# Substitutions in an antibody Fv against a bacterial SRPBCC family protein

Target, an SRPBCC family protein: MSEYEFVTVWNIDAPVERVWDVIENADAWPEWWKGVLSVTELEKGGDNGVGSIRRTVWRSALPYKLEFDGEVLRVERLKLIEARAFGELDGHGLWQFEAVSDDRARVQYDWRVKTTKAWMNLLAPVARPFFRWNHDTIMSWGEEGLKERLAR

Starting Fv, numbered sequentially along each chain: VH: QVQLVQSGAEVKKPGASVKVSCRASGYTYKHPADSWVRQAPGQGLEWMGWIRPNSGNTDYSQKLQGRVTMTTDTSTNTVYMELRTLQSDDTAVYYCAREKRVKVDENSVVLDYVWGQGTTVTVSS VL: DVVMTQSPLSLPVTLGQPASISCRSSQSLPIEFLHGGLNWFQQGPGQSPRRLIYKVSERLSGVPDRFSGSGSGTDFTLKISRVEAEDVGVYYCMQNLFHPPTFGGGTKVEIK

Structures and outcomes all came from computational prediction, with nothing measured in a laboratory.

## Round 1

VH Tyr29, hydrogen-bonded to target Glu71, became Val; VH Glu99, salt-bridged to target Arg84, became Ile; and VL Pro30, without steady contact, became Lys. The predicted effect was strongly negative. No reliable binding arrangement emerged, perhaps because two charged target residues lost their polar partners.

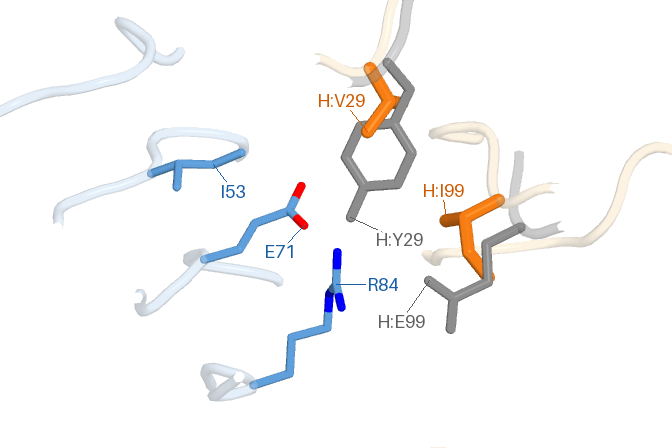
VH Tyr29 to Val and Glu99 to Ile, with old side chains gray, new ones orange, and target Ile53, Glu71 and Arg84 blue. The close-ups each come from a single predicted structure, whose polar contacts are dashed; the description keeps to bonds found in a majority of the models.

## Round 2

VH Leu111, resting against target Arg84, became Phe, and VL Phe98, grazing target Glu5 and Arg112, became Val. Predicted binding was stronger, making this the current lead. Phe111 reached target Leu73 as well as Arg84, while Val98 only brushed Arg112. The broader ring plausibly buried more surface, though neither substitution was tested alone.

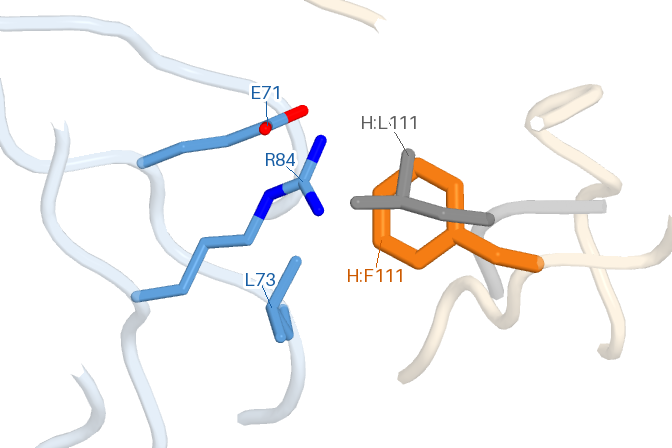
VH Leu111 to Phe, with target Glu71, Leu73 and Arg84.

## Round 3

VH Tyr29, now hydrogen-bonded to target Glu71 and Arg84, became Arg. VH Asn57, bonded to target Gly87's backbone, became Ser, and VL Leu97, whose backbone bonded target Arg112, became Tyr. The design ranked worse. Arg29 paired with target Glu43 instead, and Ser57 disengaged. Those lost bonds apparently outweighed Tyr97's added packing against Arg112.

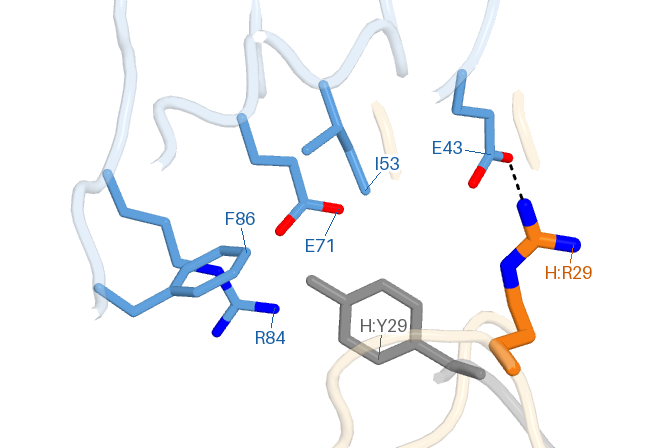
VH Tyr29 to Arg, with target Glu43, Ile53, Glu71, Arg84 and Phe86.

## Round 4

VH Asn57 to Ser returned, alongside VH Asp59 to Glu and Asn107 to Arg. Asp59 had contacted target Met1 and Lys114; Asn107 had bonded target Asn48 and Val75. The set was predicted to impair binding. Glu59 retained only its Lys114 salt bridge, Arg107 traded Asn48 for target Glu76, and Ser57 again disengaged. One new charge pair seemingly could not repay these losses.

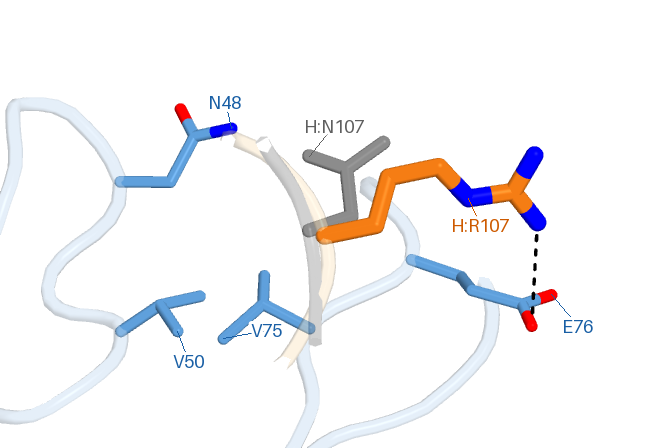
VH Asn107 to Arg, with target Asn48, Val50, Val75 and Glu76.

## Round 5

VH Glu106, backbone-bonded to target Asn48, became Gln; VH Val109, lying against target Val50 and Leu73, became Gly; and VL Val98, skimming target Arg112, became Ile. Predicted binding was much weaker. Gln106 lost its bond, and Ile98 remained peripheral. Gly109 kept a backbone bond to Leu73 but no packing, so exposed hydrophobic surface and a floppier CDR-H3 are likely causes.

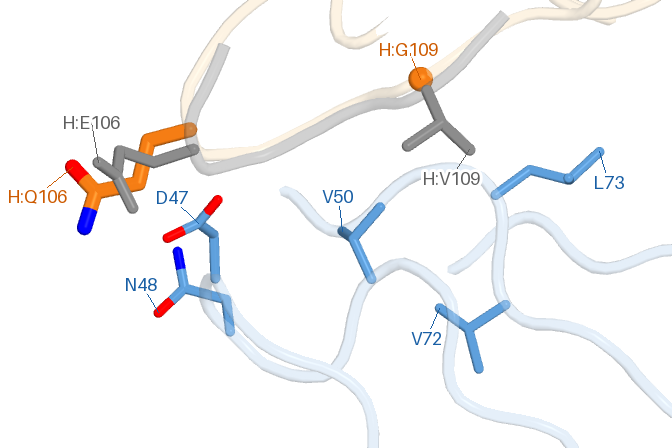
VH Val109 to Gly and Glu106 to Gln, with target Asp47, Asn48, Val50, Val72 and Leu73.

## Round 6

In CDR-H1, VH Tyr29, the partner of target Glu71 and Arg84, became Asp, and VH His31, against target Phe86, became Leu. The pair was predicted to be harmful. Leu31 added packing on target Ile53, but Asp29 made no lasting contact, probably being too short and repelled by Glu71.

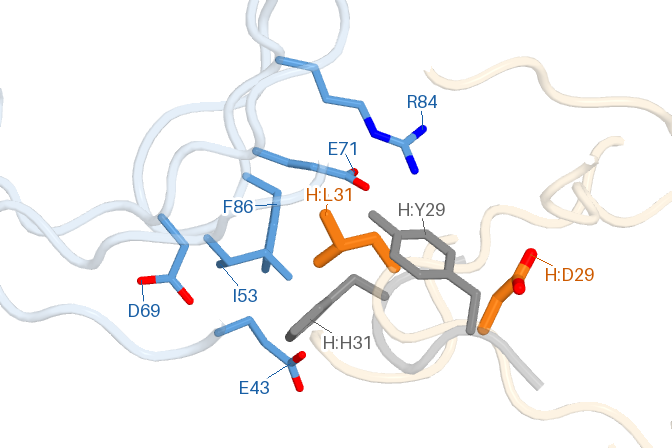
VH His31 to Leu and Tyr29 to Asp, with target Glu43, Ile53, Asp69, Glu71, Arg84 and Phe86.

## Round 7

VH Arg101, which bonded target Glu71 and Gly51's backbone, became Thr. VL Phe33, spread across target His92, Leu94 and Arg112, became Met. The design ranked far worse. Both replacements made only glancing contact, suggesting that Thr lacked the reach and charge, and Met the flat surface, that these sites favor.

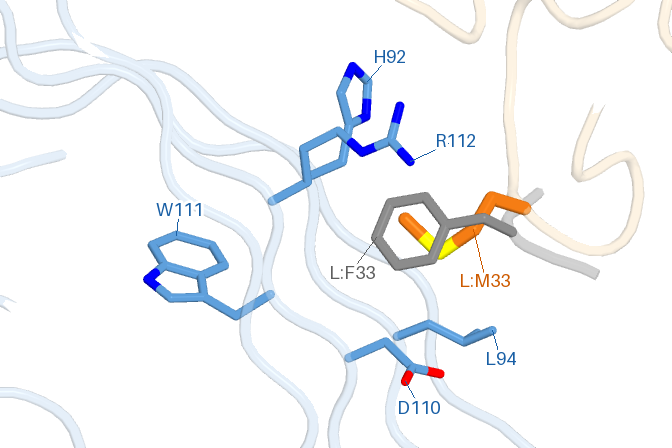
VL Phe33 to Met, with target His92, Leu94, Asp110, Trp111 and Arg112.

## Round 8

VH Tyr29 and Arg101, both partners of target Glu71, became Asn and Lys; VL Leu97, beside target Arg112, became Phe. The predicted effect was negative. Phe97 gained packing, but Asn29 merely grazed target Arg84, and Lys101 kept the salt bridge without bonding target Gly51. Charge alone apparently did not replace arginine's multiple hydrogen-bond donors.

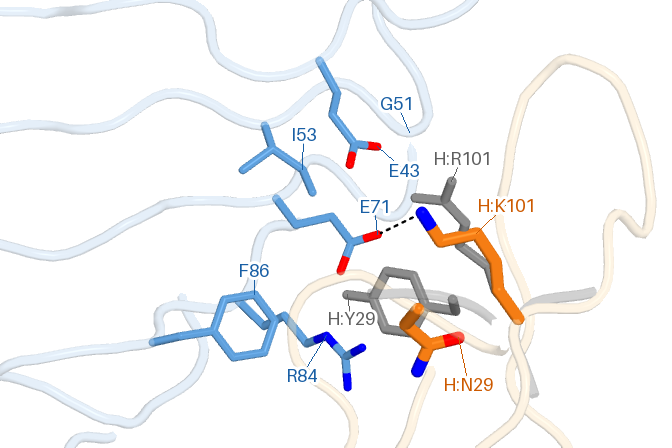
VH Tyr29 to Asn and Arg101 to Lys, with target Glu43, Gly51, Ile53, Glu71, Arg84 and Phe86.

## Round 9

VH Arg52, salt-bridged to target Asp90 but near positive Arg84, became Tyr. VH Asn57, bonded to target Gly87, became Ser, and VH Ser108, against target Arg74, became Ala. Predicted binding weakened. Tyr52 packed against target Phe86 and Asp90, Ser57 switched to Asp90, and Ala108 kept its contact. The salt bridge may have been worth more than relief from repulsion.

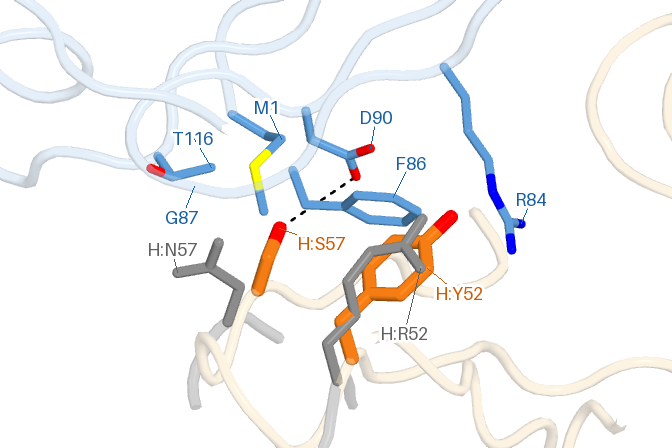
VH Arg52 to Tyr and Asn57 to Ser, with target Met1, Arg84, Phe86, Gly87, Asp90 and Thr116.

## Round 10

Around target Glu71, VH Tyr29 became Arg and VH Arg101 became Lys; VL Lys55, near target Arg74, became Arg. This combination ranked worse. Arg29 paired with Glu71 and Arg55 with target Glu82, but each sat near a target arginine, and Lys101 hardly reached Glu71. Repulsion and the lost bonds probably outweighed the new bridges.

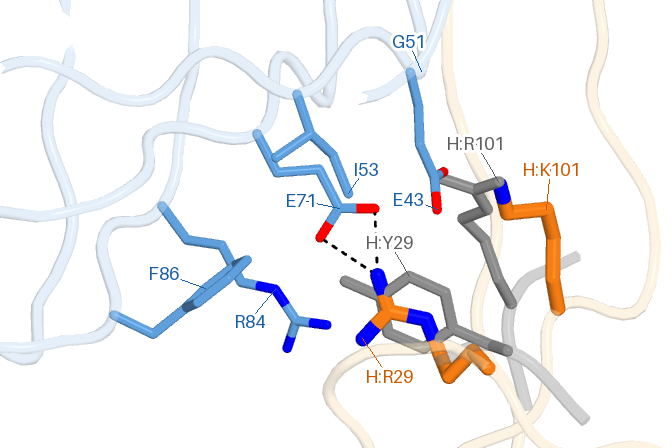
VH Tyr29 to Arg and Arg101 to Lys, with target Glu43, Gly51, Ile53, Glu71, Arg84 and Phe86.

## Round 11

Three rings were replaced: VH Phe111 (on target Leu73 and Arg84) by Asn, VL Phe33 (on target His92, Leu94 and Arg112) by Arg, and VL His99 (bonded to target Lys114) by Tyr. Predicted binding fell sharply. Asn111 and Tyr99 scarcely engaged, while Arg33 bridged to target Glu5 but crowded positive Arg112. Uncovering both target leucines was probably costly.

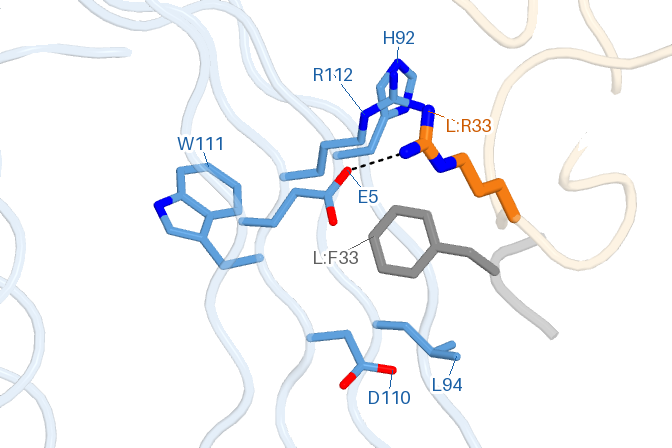
VL Phe33 to Arg, with target Glu5, His92, Leu94, Asp110, Trp111 and Arg112.

## Round 12

VH His31, on target Phe86, became Tyr; VH Val109, on target Val50 and Leu73, became Leu; and VL Gly36, without steady contact, became Leu. Together they were predicted to be helpful, and the design became the current lead. Tyr31 added target Ile53, Leu109 preserved its contacts, and Leu36 reached target His92. Larger side chains likely filled the interface better.

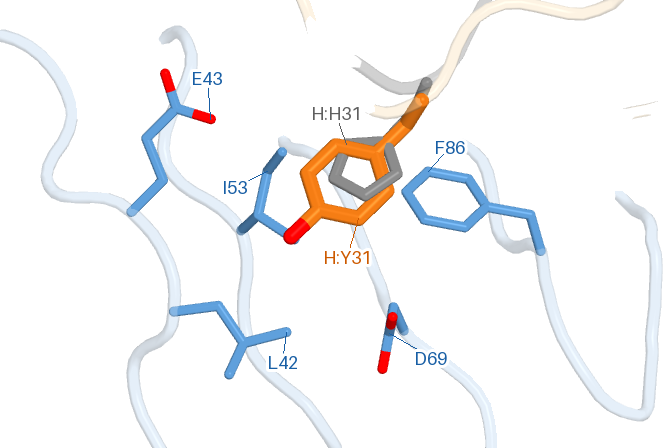
VH His31 to Tyr, with target Leu42, Glu43, Ile53, Asp69 and Phe86.

## Round 13

VH Asp59, now touching only target Met1, became Met; VL Glu32, close to target Asp110, became Ile; and VL His35, on target Leu73, became Asn. The set was predicted to improve binding and became the current lead. Met59 lay against Met1 and target Lys114, and Asn35 held Leu73. Ile32 packed on Asp110 and target Leu94, its backbone bonding target Arg74. Swapping repulsion for packing plausibly contributed.

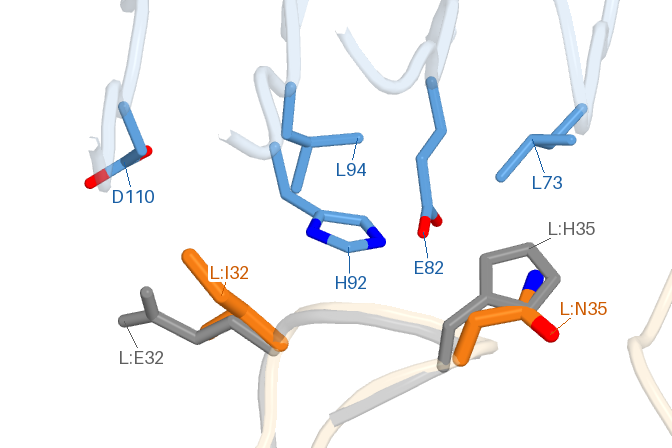
VL Glu32 to Ile and His35 to Asn, with target Leu73, Glu82, His92, Leu94 and Asp110.

## Round 14

VH Arg52, paired with target Asp90, and VH Phe111, on target Leu73 and Arg84, both became Leu. VL Leu34, backbone-bonded to target Glu82, became Pro. The predicted effect was negative. Leu52 lost the salt bridge, Leu111 touched only Leu73, and Pro34, lacking a backbone NH, could not bond Glu82. Any of these could have contributed.

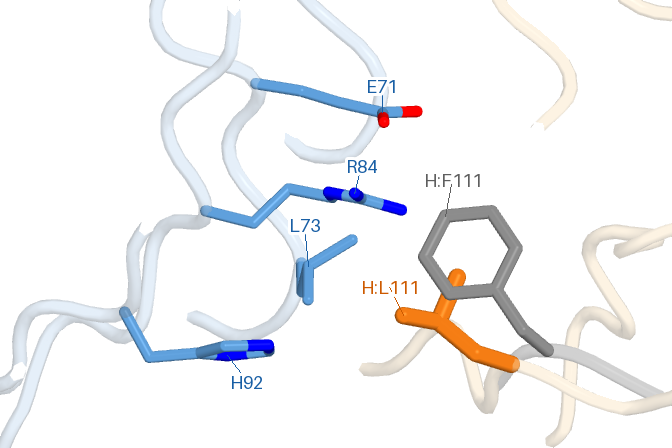
VH Phe111 to Leu, with target Glu71, Leu73, Arg84 and His92.

## Round 15

VL Leu34, bonded to target Glu82, again became Pro, while VH Phe111, covering target Leu73 and Arg84, became Arg. Predicted binding was far weaker. The Glu82 bond vanished again, and Arg111 bonded target His92 but abandoned Leu73. Its positive charge beside Arg84 may explain the steeper decline.

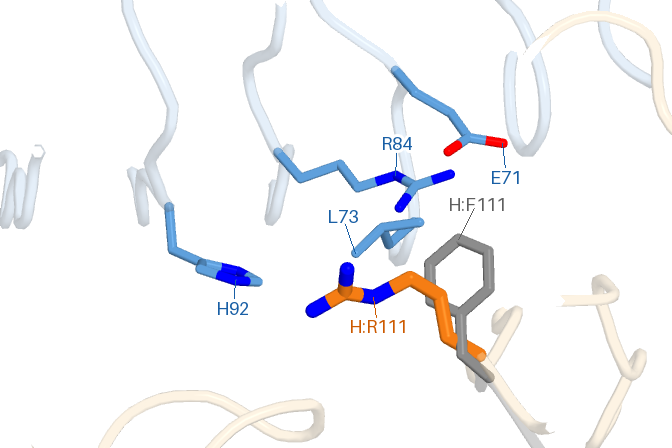
VH Phe111 to Arg, with target Glu71, Leu73, Arg84 and His92.

## What the predictions favor

The best design, combining rounds 2, 12 and 13, ranked far better than the start and had a confidently modelled interface: VH: QVQLVQSGAEVKKPGASVKVSCRASGYTYKYPADSWVRQAPGQGLEWMGWIRPNSGNTMYSQKLQGRVTMTTDTSTNTVYMELRTLQSDDTAVYYCAREKRVKVDENSLVFDYVWGQGTTVTVSS VL: DVVMTQSPLSLPVTLGQPASISCRSSQSLPIIFLNLGLNWFQQGPGQSPRRLIYKVSERLSGVPDRFSGSGSGTDFTLKISRVEAEDVGVYYCMQNLVHPPTFGGGTKVEIK

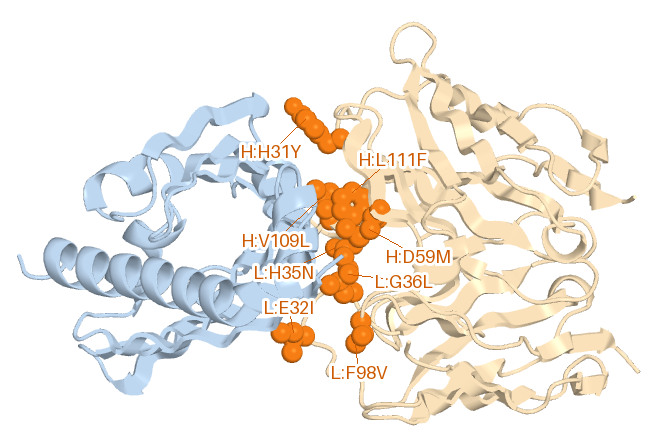
The final complex, with the target pale blue, the binder pale orange, and side chains differing from the start as orange spheres.

Substitutions always came in groups, so individual preferences are inferences. The predictions favor bulky aromatic or hydrophobic side chains over the target's strands: VH Tyr31 on Ile53 and Phe86, VH Leu109 on Val50 and Leu73, VH Phe111 on Leu73 and Arg84, and VL Ile32, Phe33 and Leu36 around His92 and Leu94.

They also favor keeping specific polar partners: VH Tyr29 and Arg101 for target Glu71, VH Glu99 for target Arg84, VH Arg52 for target Asp90, and VH Asn57 for target Gly87. Backbone bonds from CDR-H3 to target Leu73 and Val75, and from VL Leu34 to target Glu82, complete the fit.

They argue against shrinking these anchors, putting proline at VL position 34, adding positive charge beside target Arg84 or Arg112, and placing an acid beside target Asp110. New salt bridges did not compensate when established packing and hydrogen bonds were lost.